# Changing a minibinder against a TetR family regulator

The target is a TetR family transcriptional regulator from Propionibacteriales, possibly a single domain of it.

Target sequence: MSSRDRWLETGLAVLADEGIKAVTIERLCDDIGLSKGSFYHHFGGAGGYHTALLAYFEERETARYVAAAEAVPAGDARARLDHLKALVAGSDDSAALERAVRAWAAQDGVAREALERIDARRIGYLQQLLVEITGRRAEAADLARIVYLVLLGSYHVLPPVPLKDVERLWTRILATT

Starting binder sequence: MSKKSKRKRKKEKLEERLEKRDKLLEKYMKKLDKVKDPEEMYEMFEEILKEAKEKGLSNNDAQYVMYKLKKEWKKLKK

Structure prediction before any mutation:
């Protein structure tokens, strides 16, 4: 593992547990046992680190999921969607991280712009699959937004909605179409 | 348990997880040049998912390994 990945994985863990204000150069150096010089070599400063951290979040929580769904061989869009749902359902630690990134975006323009892009990418992929499943572009666009809003809401309702309940909600929503 | 003790425990678990994930990546990276087509790549992914689970790694860890392998495999096939 590269030291760059170590800095970014540690940052996501601190972010999920304690929020963006806890993600400081000093805290990361302390947690990893690496120098500030090493940090600056990889990221150039806190701003570069924040940009890299958001990109790493997008890779880990979006690009990897899309790639996994697309790896289903000879799979139609239904099989890909089912695989994607199973992967999301198996990610029980994602809620805290997802909440933390959105809290950060509420107060920071760089994080907000990253989340706008991430939301669009997630909805776009869901829409792509639903168009292929249903053959109905306008309805698929609405369904993709509904599916995504249910997931986001599940992270923020207290207590958080269990992932198996989210899957049941998705099944009910998709069955009415 | 104190705040420092909880942070140290979490750091050790993260380091252990990342080391296991990277060992898994290294293992399959050595086999990558033998993969001829997308179906063989998917078979390797199925093995990775199974092995990751046996080693106590998450689906996210397995996805990292598969994602890195797919990117590297595309380079080899150029």
């Amino acid at each position: 593992m590269s030291s760059r990945d170590r800095w970014l994985e540690t940052g996501l863990a601190v972010l999920a547990d304690e929020g963006i204000k806890a993600v400081t150069i000093e805290r990361l150096c302390d947690d990893i046992g690496l120098s500030k010089g090493s940090f600056y070599h990889h990221f150039g400063g806190a701003g570069g680190y924040h940009t890299a951290l958001l990109a790493y979040f997008e890779e880990r929580e979006t690009a990897r999921y899309v790639a996994a769904a697309e790896a289903v061989p000879a799979g139609d869009a239904r099989a890909r969607l089912d695989h994607l749902k199973a992967l999301v359902a198996g990610s029980d630690d994602s809620a805290a991280l997802e909440r933390a990134v959105r809290a950060w975006a509420a107060q920071d323009g760089v994080a907000r712009e990253a989340l706008e892009r991430i939301d669009a990418r997630r909805i776009g992929y869901l829409q792509q699959l639903l168009v292929e499943i249903t053959g109905r572009r306008a309805e698929a666009a609405d369904l993709a937004r509904i599916v995504y809003l249910v997931l986001l809401g599940s992270y923020h309702v207290l207590p958080p909605v269990p992932l198996k309940d989210v899957e049941r909600l998705w099944t009910r929503i998709l069955a009415t179409t | 348990m104190s705040k420092k003790s909880k942070r140290k425990r979490k750091k050790e678990k993260l380091e252990e997880r990342l080391e296991k994930r990277d060992k898994l990546l290294e293992k399959y990276m050595k086999k990558l040049d033998k993969v001829k087509d997308p179906e063989e790549m998917y078979e390797m992914f199925e093995e990775i998912l199974k092995e990751a689970k046996e080693k106590g790694l998450s689906n996210n860890d397995a996805q990292y390994v598969m994602y890195k392998l797919k990117k590297e495999w595309k380079k080899l096939k150029k």

All structures and outcomes here were computed, and none was measured in an experiment.

## 1. R7T/L18V

R7T/L18V, in the binder's first helix, came out behind the starting design in the prediction. It traded a long, charged arginine and a leucine for shorter, beta-branched residues, which generally suit helices less well. Neither design could be placed reliably on the target, so contacts offered no explanation, and the two changes could not be judged separately.

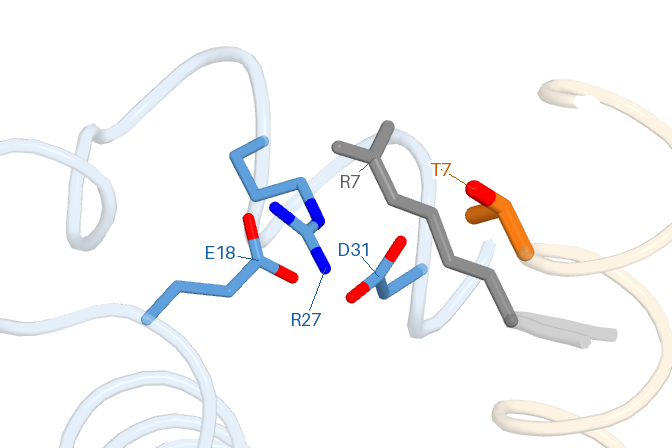
Close-up of R7T with target Glu18, Arg27 and Asp31, showing the old side chain in gray, the new one in orange and the target's residues in blue. Only one of the repeated predictions is pictured each time, with dashes for its possible hydrogen bonds; only those that persist from model to model count as bonds in the text.

## 2. Y64H

Y64H, in the binder's third helix, was predicted to bind more weakly than the starting design. Histidine kept an aromatic ring, though a smaller and more polar one. The binding position remained uncertain, so no particular contact could be blamed.

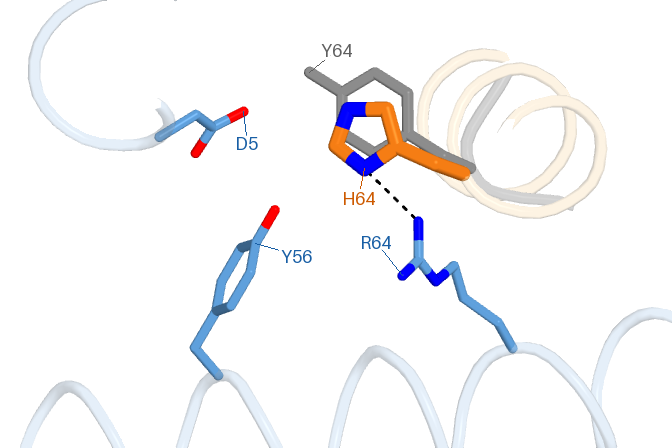
Close-up of Y64H with target Asp5, Tyr56 and Arg64.

## 3. Y64E

Y64E was also predicted to be damaging, and again there was no dependable model of the complex. Both replacements had given up tyrosine's large aromatic surface, which may have mattered, but that inference rested on chemistry alone.

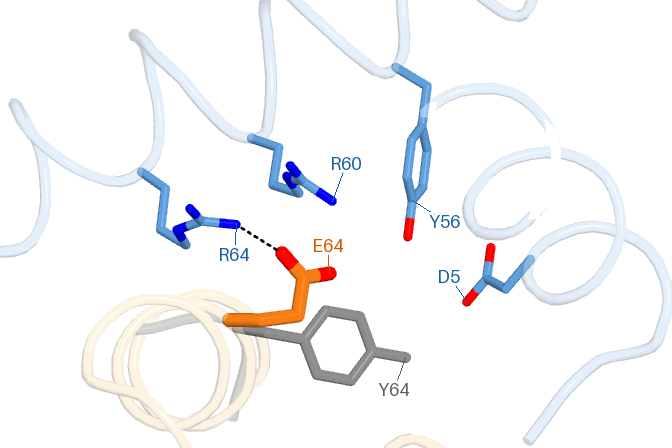
Close-up of Y64E with target Asp5, Tyr56, Arg60 and Arg64.

## 4. L18V

L18V on its own came out behind the starting design in the prediction. With the binder still not placed reliably, shorter reach and a lower helix preference were only possible reasons. This change could have contributed to the first mutant's result, while the effect of R7T remained unknown.

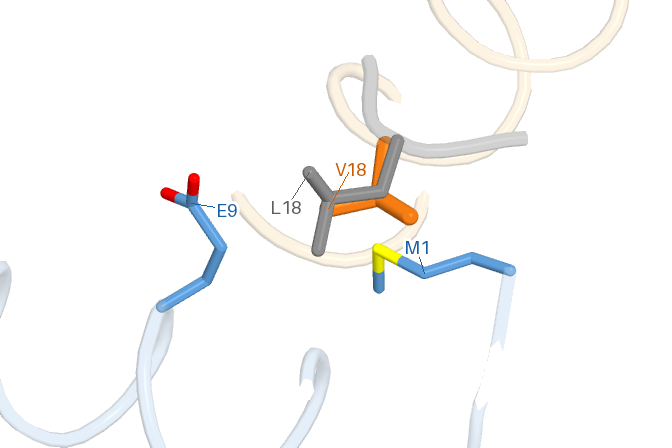
Close-up of L18V with target Met1 and Glu9.

## 5. Y42F

Y42F, in the binder's second helix, was predicted to bind more tightly and became the best design so far. The binder now took up a well-defined position, with Phe42 resting against target Ala71, Val72 and Pro73, where a helix runs into a loop.

These target side chains are nonpolar and offer a hydroxyl no hydrogen-bonding partner. Removing tyrosine's hydroxyl probably let the ring settle there without the cost of taking a polar group out of water.

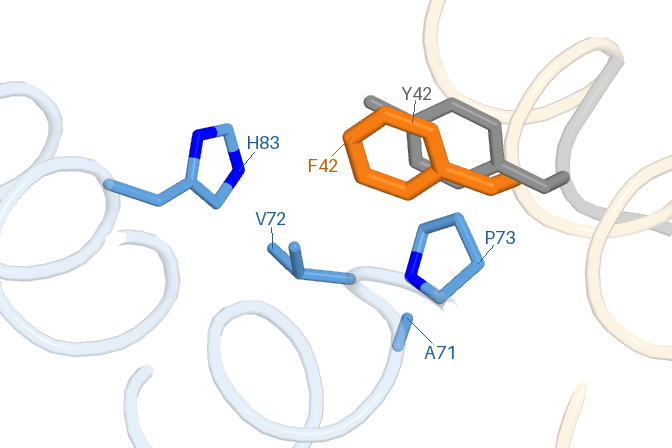
Close-up of Y42F with target Ala71, Val72, Pro73 and His83.

## 6. M44Q

M44Q, added to the Y42F design, was predicted to bind more weakly. Neither side chain at this second-helix position made lasting contact with the target. Elsewhere, binder Asn60 gained a hydrogen bond to target Tyr65 and lost its contact with target Arg60. Methionine may have supported the binder's own fold better than polar glutamine, but the contacts did not establish a cause.

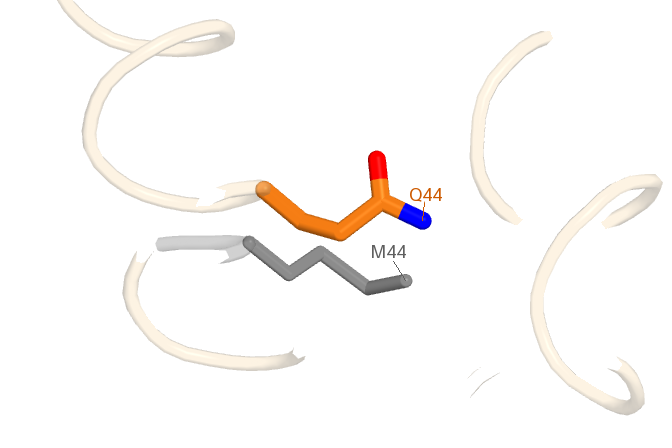
Close-up of M44Q, with no target residue near enough to be drawn.

## 7. F42E

F42E came out far behind the Y42F design in the prediction. Where the binder's phenylalanine had lain against target Ala71, Val72 and Pro73, the mutant no longer had a credible placement at all. Glutamate removed the ring and offered a charge to a nonpolar patch, consistent with this spot needing a hydrophobic partner.

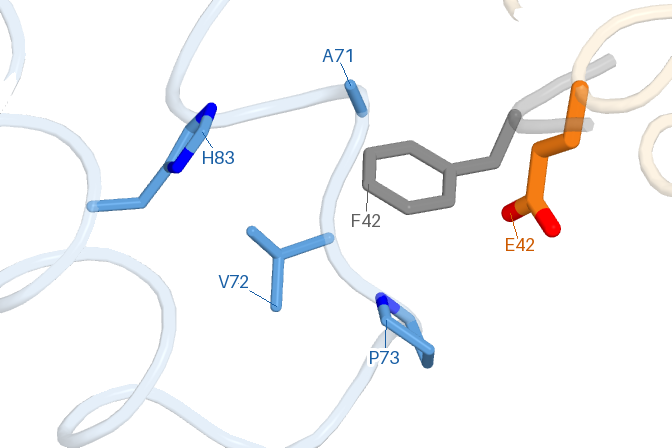
Close-up of F42E with target Ala71, Val72, Pro73 and His83.

## 8. E15S

E15S was predicted to be tolerated, with about the same outcome as the Y42F design, and was not kept. Glu15, in the binder's first helix, had lain against target Arg6 and formed a salt bridge with it, while serine made no consistent contact. The bridge apparently added little, as is common when water competes for both charges.

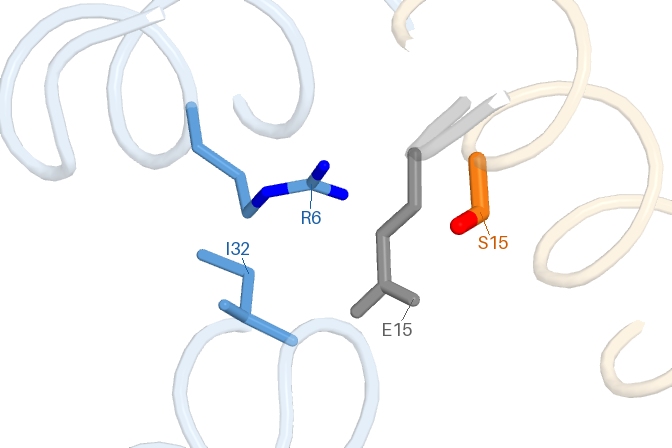
Close-up of E15S with target Arg6 and Ile32.

## 9. N60E

N60E was predicted to bind much more weakly than the Y42F design. Asn60, early in the binder's third helix, had touched target Arg60, and with glutamate the complex lost its defined arrangement. An acid beside an arginine might look attractive, but the target's next residue is Glu61. Repulsion from that neighbour, or the cost of partly burying a charge, could have been responsible.

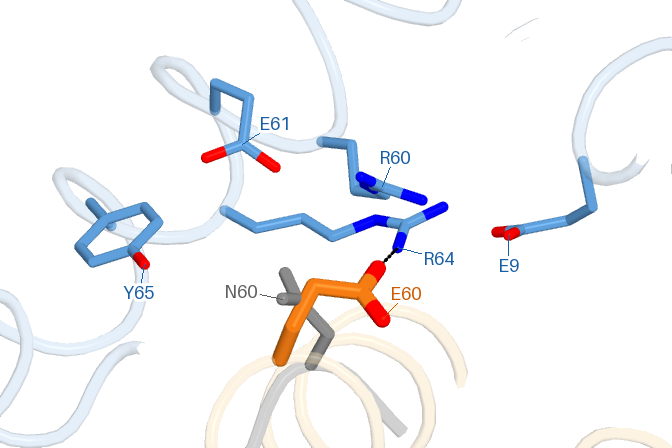
Close-up of N60E with target Glu9, Arg60, Glu61, Arg64 and Tyr65.

## 10. S58T/N60H

S58T/N60H came out ahead in the prediction and joined Y42F in the best design so far. Binder position 58, in the loop before the third helix, had no regular target contact as either serine or threonine. Binder His60 kept asparagine's contact with target Arg60 and also reached target Glu61 and Tyr65, hydrogen bonding to both. Meanwhile, binder Asp22 lost its contact with target Met1, including a backbone hydrogen bond.

Histidine offers a flat ring and can donate hydrogen bonds without bringing glutamate's negative charge. That made it the likelier contributor, although neither change was tested alone.

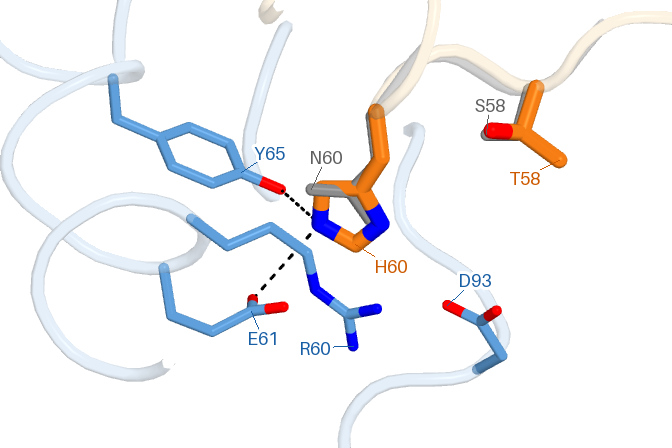
Close-up of N60H and S58T with target Arg60, Glu61, Tyr65 and Asp93.

## 11. F42Y

F42Y, restoring the original residue, was predicted to be very damaging relative to Y42F/S58T/N60H. The binder's tyrosine touched target Ala71, Val72 and Pro73 just as phenylalanine had, so the contacts alone did not explain the drop. The likely cost was again a hydroxyl against a nonpolar surface. Phenylalanine had now been favored over tyrosine in two different backgrounds, and it stayed.

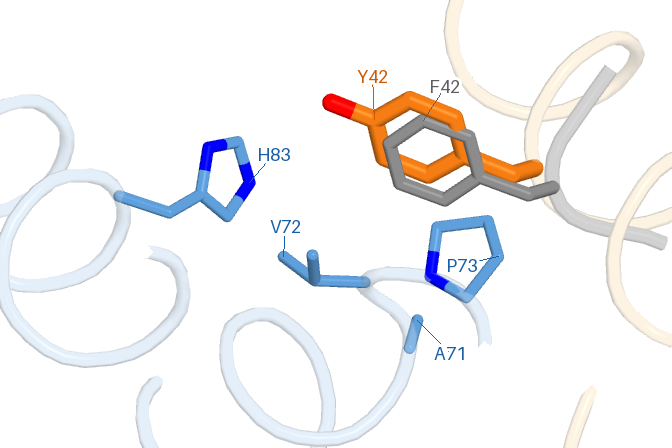
Close-up of F42Y with target Ala71, Val72, Pro73 and His83.

## 12. E15S

E15S, this time on Y42F/S58T/N60H, made no real difference to predicted binding and was not carried forward. The binder's salt bridge to target Arg6 disappeared, and serine only grazed that residue. Binder Tyr64 picked up a hydrogen bond to target Asp5, which might have compensated, but the simpler reading of both E15S mutants was that the bridge was dispensable.

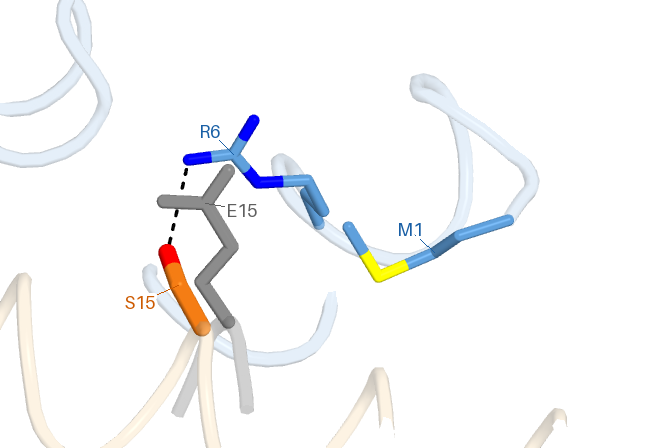
Close-up of E15S with target Met1 and Arg6.

## 13. L18F

With L18F, the binder came out far behind the best design so far in the prediction. Its Leu18 had sat against target Met1, Arg6 and Glu9. Phenylalanine kept the latter two but met Asp5 in place of Met1. Binder Asp22 came into contact with Met1, and binder Gln63 lost touch with target Arg64.

The rigid ring may have been too bulky for this spot, nudging the binder out of position. Since the smaller valine had also done worse, leucine's size and shape seemed to matter more than hydrophobicity alone.

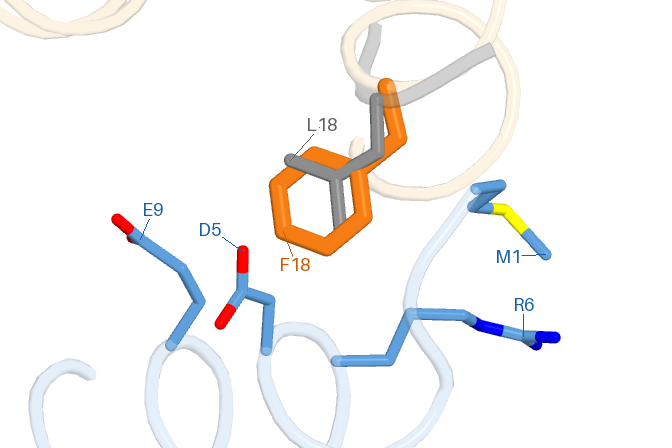
Close-up of L18F with target Met1, Asp5, Arg6 and Glu9.

## 14. Q63L

Q63L, in the binder's third helix, was predicted to bind much more tightly and was added to the best design so far. Glutamine had contacted target Arg64 and Tyr65, and leucine kept both while also reaching target Leu87. A tyrosine ring, a leucine and the hydrocarbon stretch of an arginine make a largely nonpolar site, which probably suited leucine better than an amide.

Contacts along the binder's first helix shifted too. Its Arg7 formed a salt bridge with target Glu18, and its Arg21 formed one with target Glu9 while nearing the like charge of target Arg64. Binder Lys11 left target Ile32, and binder Leu14 left target Glu9 and Thr10. The gain may therefore have included a broader resettling of the interface.

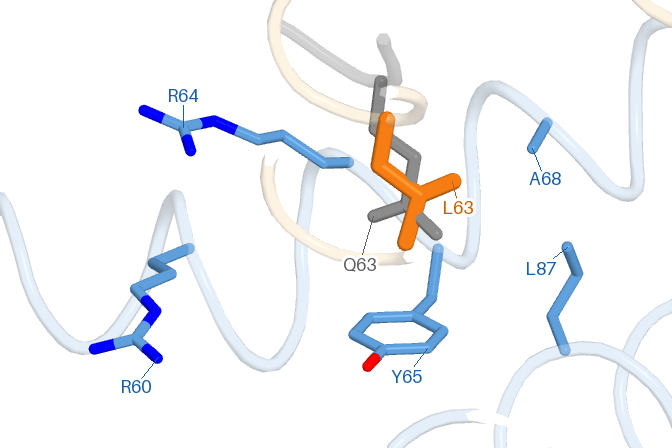
Close-up of Q63L with target Arg60, Arg64, Tyr65, Ala68 and Leu87.

## 15. E19D/L76R

E19D/L76R came out about level with the best design so far in the prediction and was not adopted. Neither binder position, in the first and third helices respectively, held a contact with the target before or after. Binder Lys10 gained contact with target Asp17, and binder Arg17 formed a salt bridge with target Glu9, with no evident net benefit.

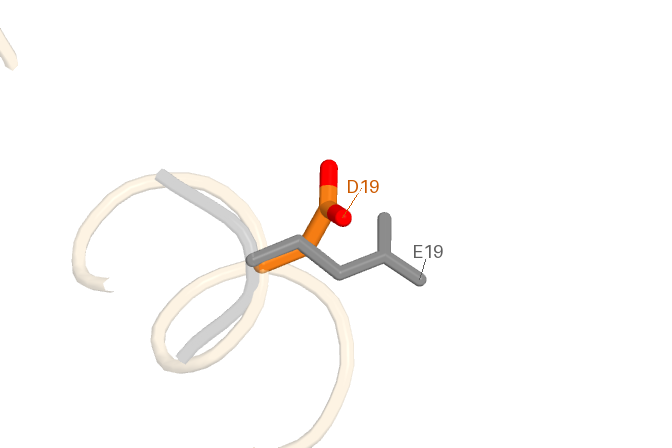
Close-up of E19D, with no target residue within drawing range.

## 16. T58S/Y67L

T58S/Y67L was predicted to bind more weakly than the best design so far and was dropped. Binder Thr58 had only brushed target Asp93, whereas serine hydrogen bonded to it. Tyr67, in the binder's third helix, had stretched across target Glu59, Ala63, Arg64 and Ala67, but leucine covered only Arg64 and Ala67.

Binder Phe45 also lost target Ala71, binder Asn59 lost target Gly90, and binder His60 lost its hydrogen bond to target Glu61. Binder Leu14 regained target Thr10, while binder Arg17 paired with target Glu9 and approached the positive target Arg60. Losing the broad ring was a plausible cause of the decline, though the two changes were not separated.

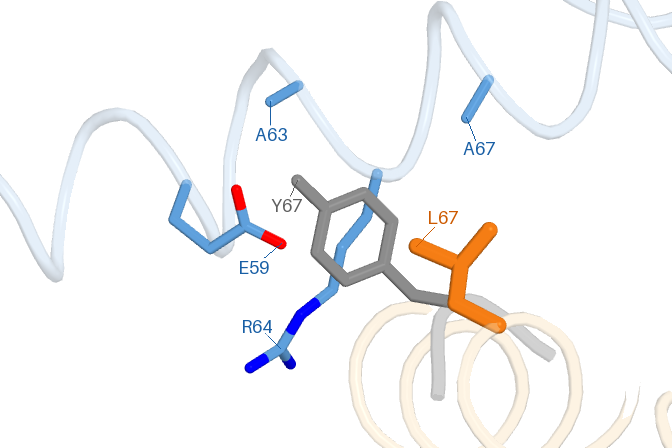
Close-up of Y67L with target Glu59, Ala63, Arg64 and Ala67.

## The best design and what the target favors

The best design overall was Y42F/S58T/N60H/Q63L. It was predicted to bind far more tightly than the starting design, with a confidently modelled interface.

Final binder sequence: MSKKSKRKRKKEKLEERLEKRDKLLEKYMKKLDKVKDPEEMFEMFEEILKEAKEKGLTNHDALYVMYKLKKEWKKLKK

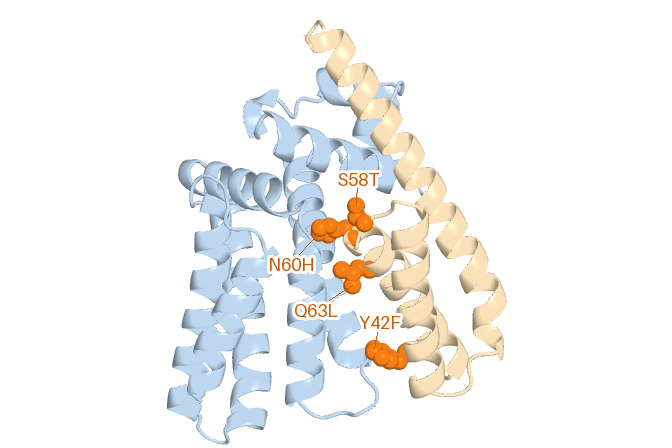
The whole final complex, with the target in pale blue, the binder in pale orange and the side chains that differ from the start as orange spheres.

The predictions favored nonpolar side chains at two binder positions above all: phenylalanine at 42, against target Ala71, Val72, Pro73 and His83, and leucine at 63, against target Arg64, Tyr65 and Leu87. Binder Phe45 and Leu49 extended this surface, though neither was varied. At binder position 60, the favored design had histidine, which in the final model hydrogen bonded to target Glu61, Tyr65, Asp93 and Ser94, with the caveat that it arrived alongside Thr58.

The predictions also favored keeping binder Leu18 against target Met1 and Glu9 and, less certainly, binder Tyr64 and Tyr67 along the target helix bearing Arg64. Binder Arg7, Lys10 and Arg21 paired with target Glu18, Asp17 and Glu9, respectively, but those bridges were not tested individually, and the one from binder Glu15 appeared expendable.

The choices predicted to be worth avoiding in the binder were a hydroxyl or an acid at 42, glutamate at 60, a polar amide at 63, valine or phenylalanine at 18, and glutamine in place of Met44, even though that residue made no lasting contact with the target.